The target was the bacterial small ribosomal subunit protein uS8.

Target sequence: MTDPIADFLTRIRNATTAQHRWVEIPASKLKARIALILKTKGYIKDFILVEDGKQGMLRLYLKYLSDGRLEFSQPHRGY

Starting nanobody binder, numbered sequentially along the chain: QVQLQESGGGLVQAGGSLRLSCAASERLSSFSVMGWFRQAPGREREFLAQILIKFGVPYYAESVKDRTTISRDNAKNTVYLEMNNLNADDTGIYFCAAKKGGFLSGPEYYAYWGQGTQVTVSS

Here is the predicted structure of the unmutated complex.
Amino acid sequence: MTDPIADFLTRIRNATTAQHRWVEIPASKLKARIALILKTKGYIKDFILVEDGKQGMLRLYLKYLSDGRLEFSQPHRGY
Amino acid sequence: QVQLQESGGGLVQAGGSLRLSCAASERLSSFSVMGWFRQAPGREREFLAQILIKFGVPYYAESVKDRTTISRDNAKNTVYLEMNNLNADDTGIYFCAAKKGGFLSGPEYYAYWGQGTQVTVSS
């Protein structure tokens, strides 16, 4: 697995373990495609692009079951 | 202030294709997502496709993904919808929409709307 994909998934896993509401990563086309797959499969609630004057940041809103695991159901609302 | 103008509608024969354009009154980069919807009389607006403007990443409704393409041209401030193999069920008013929020696809998440263009599919 390439470093960019592994780093991306590791950041999501660490944020999920820490029960954070969202995680931010530097944006790229590849990461945006992965974020879309995660949203479509129900692993995250949604994502947005946060402009920072550079490549931008992807902010992924994490989704949890009542027991703290990732939820596979549809996201609630957009942000 | 934001204005979206659809064009390219009209009468199309069954089995044919359509190509719609949506010209924006400002740079496409001012939006995060642009999309296309359609509406037949007495029905709710149906999501067709959307595109994340910055990276050109598309997302399609399952019902039309095999014959539909969304694209954008930043230089022309324009987003396009191409749909092939049309049938009578594709008749309706097609709307361009835009938002500055996240990637949820329901019409309630879109802030800016065009007036729509009529597409009629005949045999």
């Amino acid at each position: 697995m390439t470093d960019p994909i592994a780093d991306f998934l590791t950041r999501i896993r660490n944020a999920t373990t820490a029960q954070h509401r969202w995680v931010e990563i530097p944006a790229s086309k590849l990461k945006a495609r992965i974020a879309l797959i995660l949203k479509t499969k129900g692993y995250i609630k949604d994502f947005i692009l946060v402009e920072d004057g550079k490549q931008g940041m992807l902010r992924l809103y994490l989704k949890y079951l009542s027991d703290g695991r990732l939820e596979f159901s549809q996201p609630h609302r957009g942000y | 202030q934001v204005q979206l103008q659809e064009s390219g509608g009209g009468l199309v024969q069954a089995g044919g294709s359509l190509r719609l354009s949506c010209a924006a009154s400002e740079r496409l980069s001012s939006f995060s997502v642009m999309g296309w919807f359609r509406q037949a009389p007495g029905r709710e607006r149906e999501f067709l496709a959307q595109i994340l403007i910055k990276f050109g990443v598309p997302y399609y409704a399952e019902s039309v993904k095999d014959r539909t393409t969304i694209s954008r041209d930043n230089a022309k401030n324009t987003v396009y919808l191409e749909m092939n193999n049309l049938n009578a069920d594709d008749t309706g008013i097609y709307f361009c929409a835009a938002k500055k929020g996240g990637f949820l696809s329901g019409p309630e998440y879109y802030a800016y709307w065009g007036q729509g263009t009529q597409v009629t599919v005949s045999s």

All structures and binding outcomes here are computer predictions, not measurements.

The first trial made Y109D in the binder's CDR3, and binding was predicted to be better. Neither side chain held a steady contact with the target, so the effect was presumably indirect. Elsewhere, binder L52 gained packing on target F47 and binder V57 on target K29, while binder F103 traded its backbone hydrogen bonds and its contact with target L36 for packing on target D46. This design became the reference.

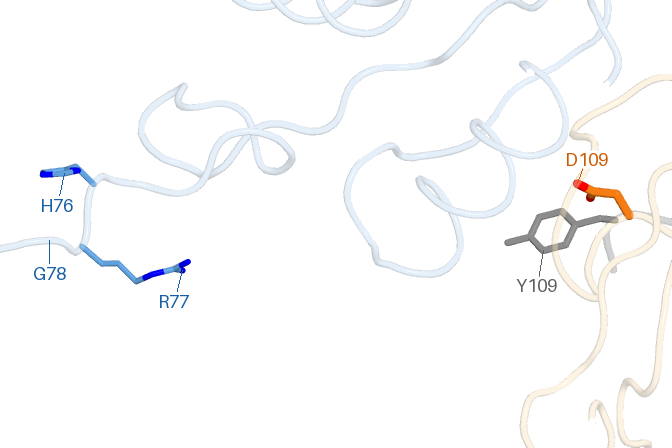
Y109D with target H76, R77 and G78, showing the old side chain in gray, the new one in orange and target residues in blue. Dashes in these pictures mark polar contacts in a single prediction; the description keeps to bonds found in a majority of the models.

Once V57I in CDR2 and F103M and L104D in CDR3 were introduced, the nanobody became a tighter binder in the model. I57 lay against target K29, A32 and R33, exchanging L36 for A32. M103 packed on target F47 and hydrogen-bonded through its backbone to target D46. D104 gave up leucine's contacts with the target's F47–L49 strand for a salt bridge to target K39, despite the like charge of target D46 nearby. No single mutation could be credited, and all three passed into the reference.

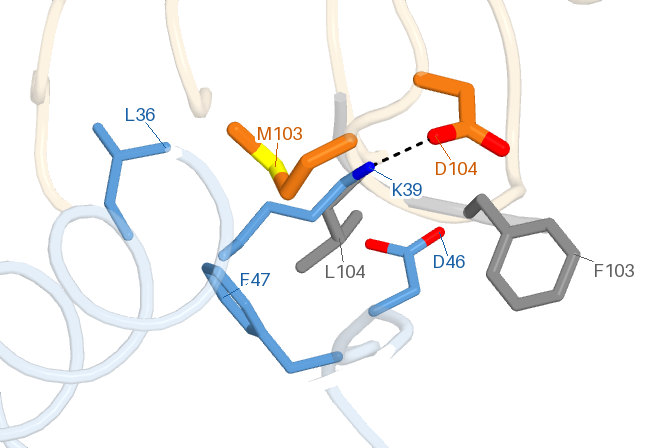
L104D and F103M with target L36, K39, D46 and F47, the old binder laid onto the new pose.

The next trial was F55E in CDR2, and the computed verdict was strongly destabilizing for binding. The phenylalanine had covered target A27, S28, K29 and A32, where a loop leads into a helix. With glutamate, the binder could not be placed reliably. A carboxylate probably could not replace a broad nonpolar ring, even near a lysine. F55 stayed.

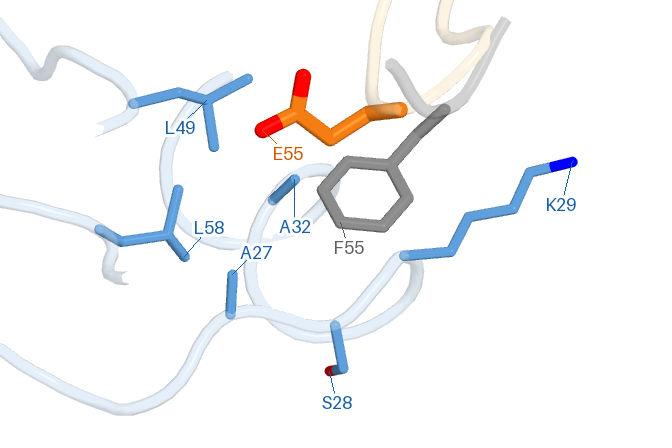
F55E with target A27, S28, K29 and A32, the variant laid onto the earlier design's pose.

On the next prediction, L52T and Y59L in CDR2 made binding much weaker. L52 had rested on target F47 and L49, whereas the smaller, polar threonine made no lasting contact. L59 touched target L36 in place of tyrosine's partner, T40. Lost hydrophobic cover on the strand was a plausible cause, though either mutation could have been responsible. Both were discarded.

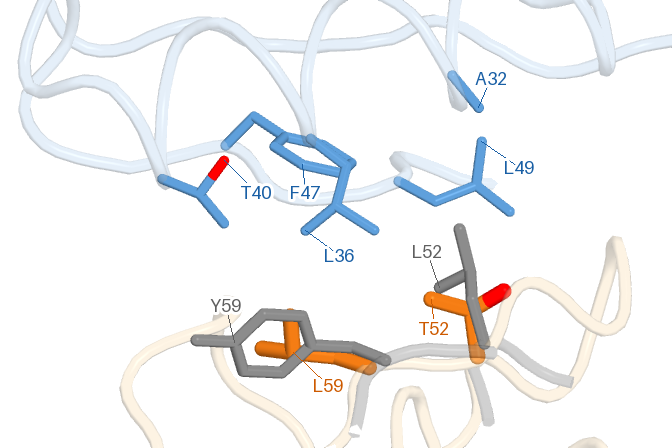
Y59L and L52T with target L36, T40, F47 and L49.

Under L52I, F55E and G101W, predicted affinity fell steeply, and no dependable binding mode emerged. In the reference, CDR3's G101 only grazed target I48. Because F55E had been so damaging alone, this trial revealed little about the isoleucine or tryptophan. The reference was unchanged.

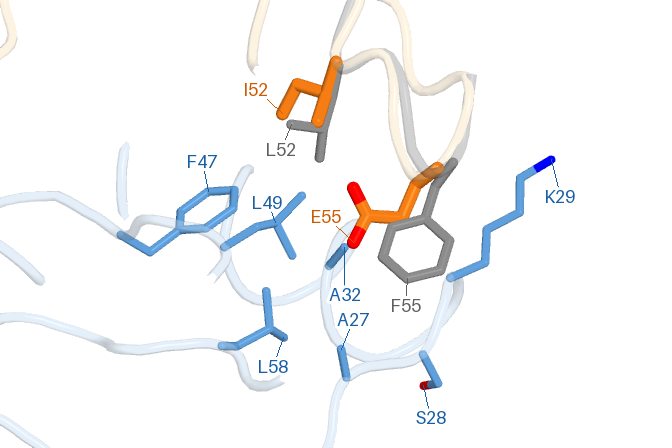
F55E and L52I with target A27, S28, K29, A32, F47 and L49, the variant laid onto the earlier design's pose.

In the G102Q variant, modelled recognition of the target was far poorer than in the reference, and the docking was uncertain. This CDR3 glycine had skimmed target D46, F47 and I48. It may have been needed because it takes up little room and permits backbone angles that other residues resist. It was retained.

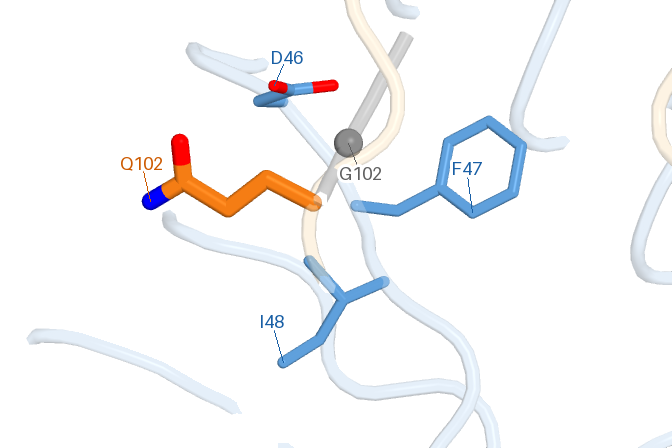
G102Q with target D46, F47 and I48, the variant laid onto the earlier design's pose.

When F55L was made, binding was expected to be much poorer. Leucine preserved hydrophobicity but gave no trustworthy complex. This suggested that the patch formed by target A27, S28, K29 and A32 needed the shape of a flat aromatic ring as well as a nonpolar surface. F55 remained.

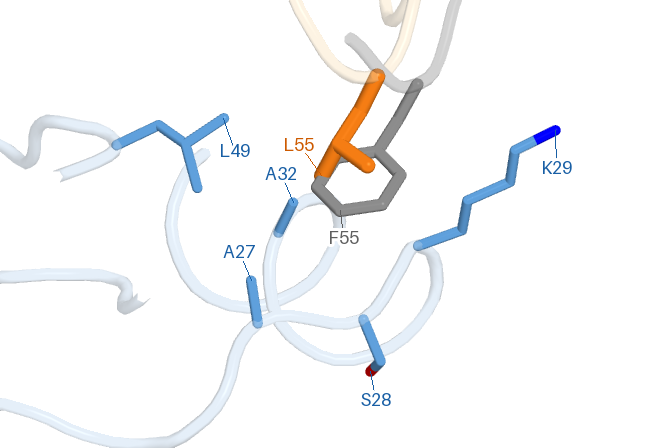
F55L with target A27, S28, K29, A32 and L49.

Once Y59V and M103H were introduced, the nanobody became a far weaker binder by prediction, without a well-defined position on the target. Valine is short for reaching tyrosine's partner, target T40, and histidine is more polar than the methionine that had lain against target F47. Either could have mattered, and neither was kept.

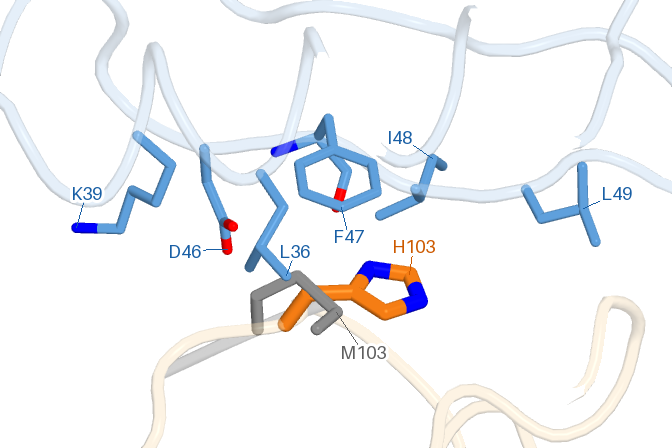
M103H with target L36, K39, D46 and F47.

G102N with D104G received a computed verdict of strongly destabilizing for binding. N102 packed on target I48, G104 could not form the salt bridge to target K39, and the binder shifted. Binder S105 gained hydrogen bonds to target D46 and F47, but binder M103 lost its hold on both, and binder L52 left target L49. The new bonds apparently did not compensate, and the reference stood.

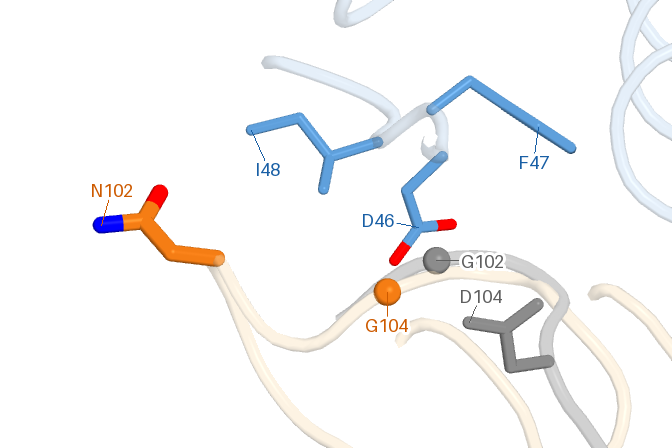
D104G and G102N with target D46, F47 and I48, the old binder laid onto the new pose.

According to the model, Y59F and G101R together made binding much weaker, leaving no credible arrangement of the complex. One removed the hydroxyl from the ring beside target T40, and the other put a long, charged side chain near target I48. The cause could not be assigned, and both were dropped.

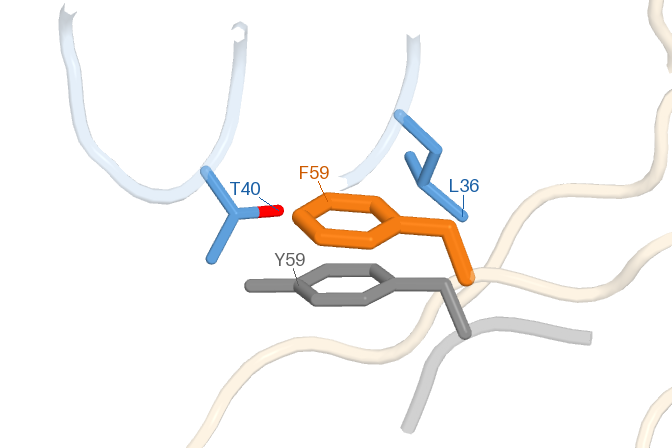
Y59F with target L36 and T40.

Under I57V, M103F and D104S, computed affinity dropped sharply. V57 retained only target R33, and S104 merely brushed target K39 and D46. F103 packed on target L36, K39 and F47, but binder L52 came away from the strand and binder F55 from target A32. Thinner CDR2 packing and the missing salt bridge may both have contributed. The variant was set aside.

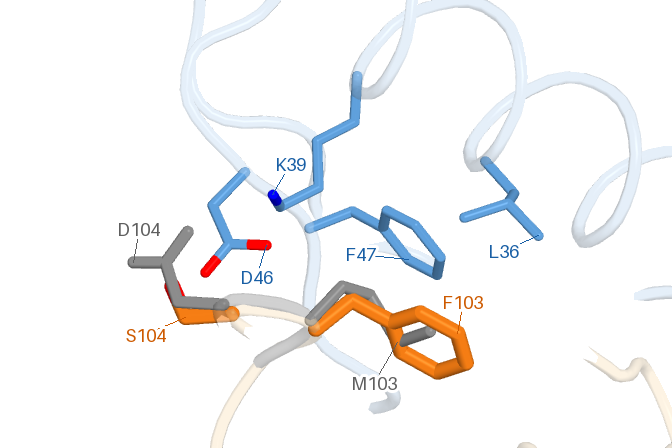
M103F and D104S with target L36, K39, D46 and F47.

In the variant carrying F55W, I57L and G101S, predicted recognition was far below that of the reference. W55 added target L58 to its neighbors, L57 added target L36, and S101 met target E51. However, the binder moved, breaking the salt bridge from its K54 to target E51 and the backbone bond from its M103 to target D46. The added contacts seemed to come at the expense of established ones, and none of these mutations was adopted.

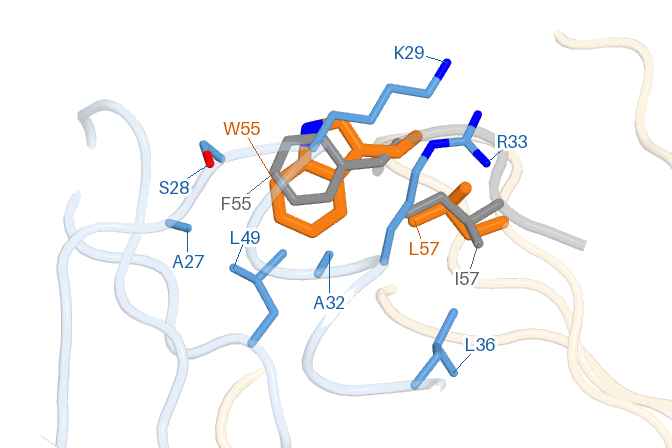
F55W and I57L with target A27, S28, K29, A32, R33 and L36.

When I57V, M103F and D104G were made together, binding was likely to be much poorer. V57 again lost target K29 and A32, while F103 packed on target L36 and F47. Glycine, like serine, offered no charge to target K39. Since the mutations at 57 and 103 accompanied both, the salt bridge's own share remained unclear. The reference was kept.

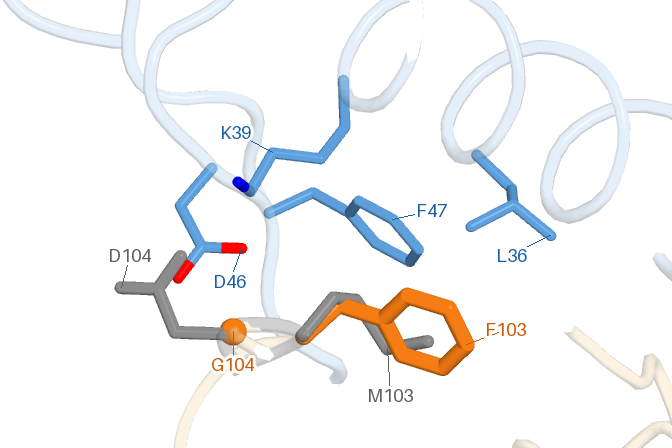
M103F and D104G with target L36, K39, D46 and F47.

Once S30R in CDR1 and L52I were introduced, the nanobody became a tighter binder by prediction. Position 30 made no steady target contact before or after. I52 kept target F47 but lost L49, and binder M103 gained target L36. These small changes did not clearly explain the gain or show which mutation supplied it. Both entered the reference.

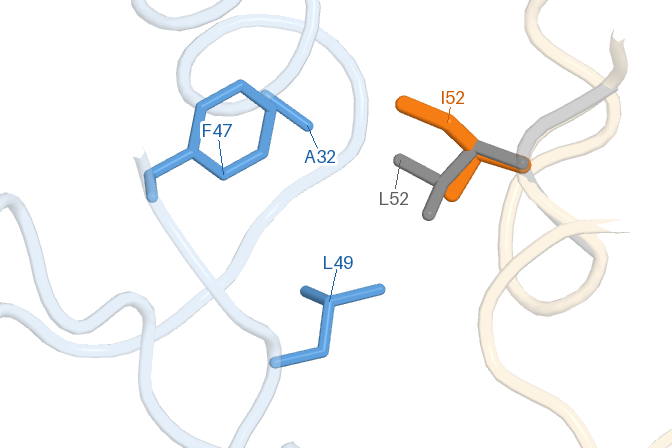
L52I with target A32, F47 and L49.

For D104L alone, the predicted verdict was destabilizing for binding. Leucine packed along target F47, I48 and L49 and made a backbone hydrogen bond with F47. In exchange, the salt bridge to target K39 disappeared, and binder M103 lost target L36, K39 and its backbone bond to D46. Aspartate thus seemed to serve both by pairing with the lysine and by keeping its neighbor seated. D104 stayed.

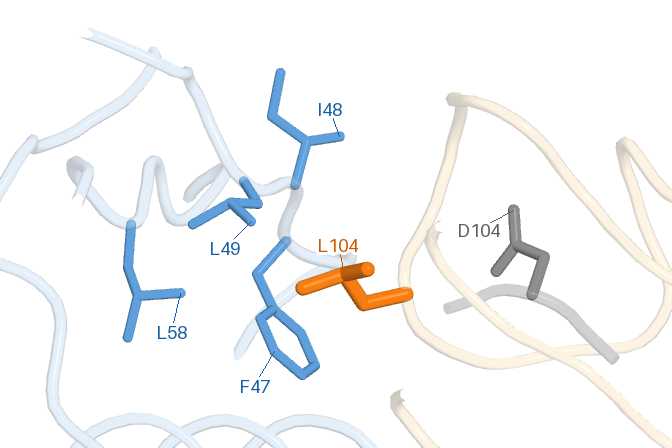
D104L with target F47, I48 and L49, the old binder laid onto the new pose.

On the next prediction, I52L with F55Y left binding about the same. L52 regained target L49. Y55 still covered target S28, K29 and A32, exchanged A27 for L49, and hydrogen-bonded to the backbone of S28, while the earlier backbone bond to K29 was lost. A ring of phenylalanine's size appeared sufficient, although the two mutations might have offset each other. The reference did not change.

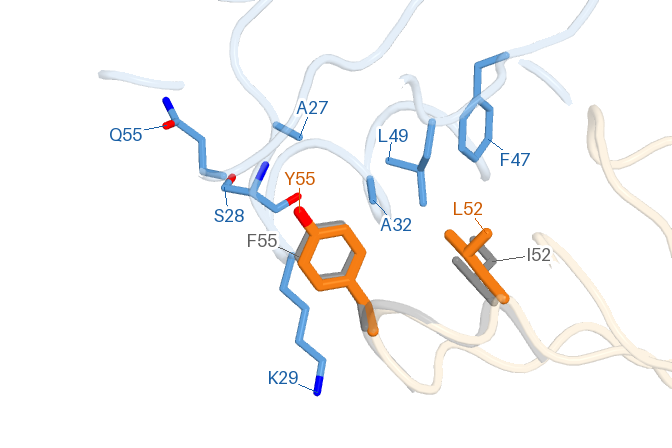
F55Y and I52L with target A27, S28, K29, A32, F47 and L49.

Under G102H, modelled affinity went down steeply. Histidine made no stable contact where glycine had skirted the target strand. Binder M103 lost target L36 and K39, and binder K54 lost its hydrogen bond to target Q55. As with glutamine and asparagine, a side chain here probably disturbed the fit of the loop. G102 remained.

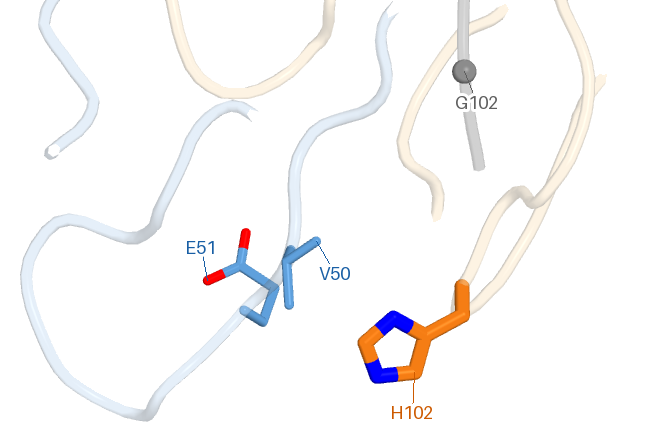
G102H with target V50 and E51, the old binder laid onto the new pose.

In the M103N variant, predicted recognition was far poorer than in the reference. Methionine had spanned target L36, K39 and F47, whereas asparagine made only a backbone hydrogen bond to target R59 in a displaced complex. Binder K99 gained a salt bridge to target D46, but binder D104 lost its own to target K39. A short, polar side chain seemed unable to anchor the loop on this largely nonpolar patch, so M103 was kept.

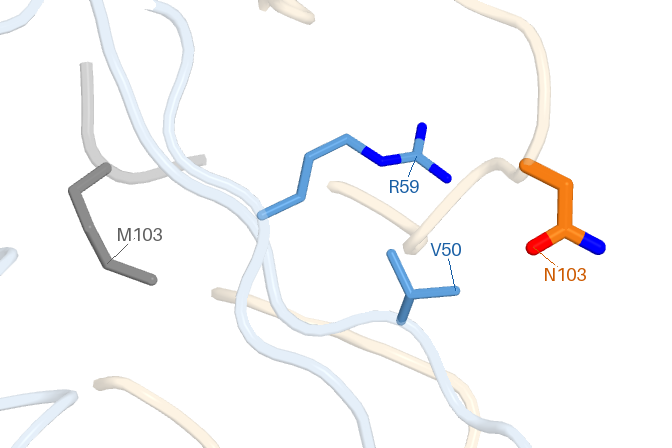
M103N with target V50 and R59, the old binder laid onto the new pose.

The best design overall carried S30R, L52I, V57I, F103M, L104D and Y109D. It was predicted to bind far better than the starting nanobody, with a confidently modelled interface.

Final sequence: QVQLQESGGGLVQAGGSLRLSCAASERLSRFSVMGWFRQAPGREREFLAQIIIKFGIPYYAESVKDRTTISRDNAKNTVYLEMNNLNADDTGIYFCAAKKGGMDSGPEDYAYWGQGTQVTVSS

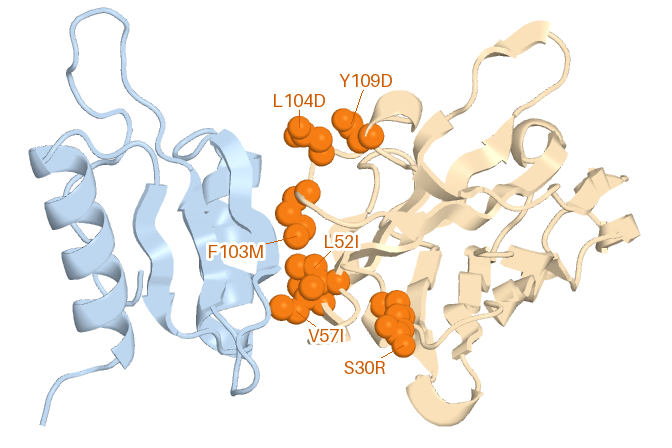
The final complex, with the target in pale blue, the binder in pale orange and side chains that differ from the start as orange spheres.

The predictions favored a binder that covered both the target's helix and the adjacent strand. In CDR2, that meant phenylalanine, or perhaps tyrosine, at 55 over target A27–K29 and A32, isoleucine or leucine at 52 on target F47, and isoleucine at 57 against target K29, A32 and R33. Binder K54, never varied, paired with target E51, and binder Y59, replaced only in combinations, rested on target T40. In CDR3, they favored glycine at 102, a long nonpolar side chain at 103 across target L36, K39 and F47, and aspartate at 104 facing target K39. They disfavored non-aromatic residues at 55, side chains at 102, polar residues at 103, loss of the charge at 104, and extra contacts gained by pushing the binder off these anchors.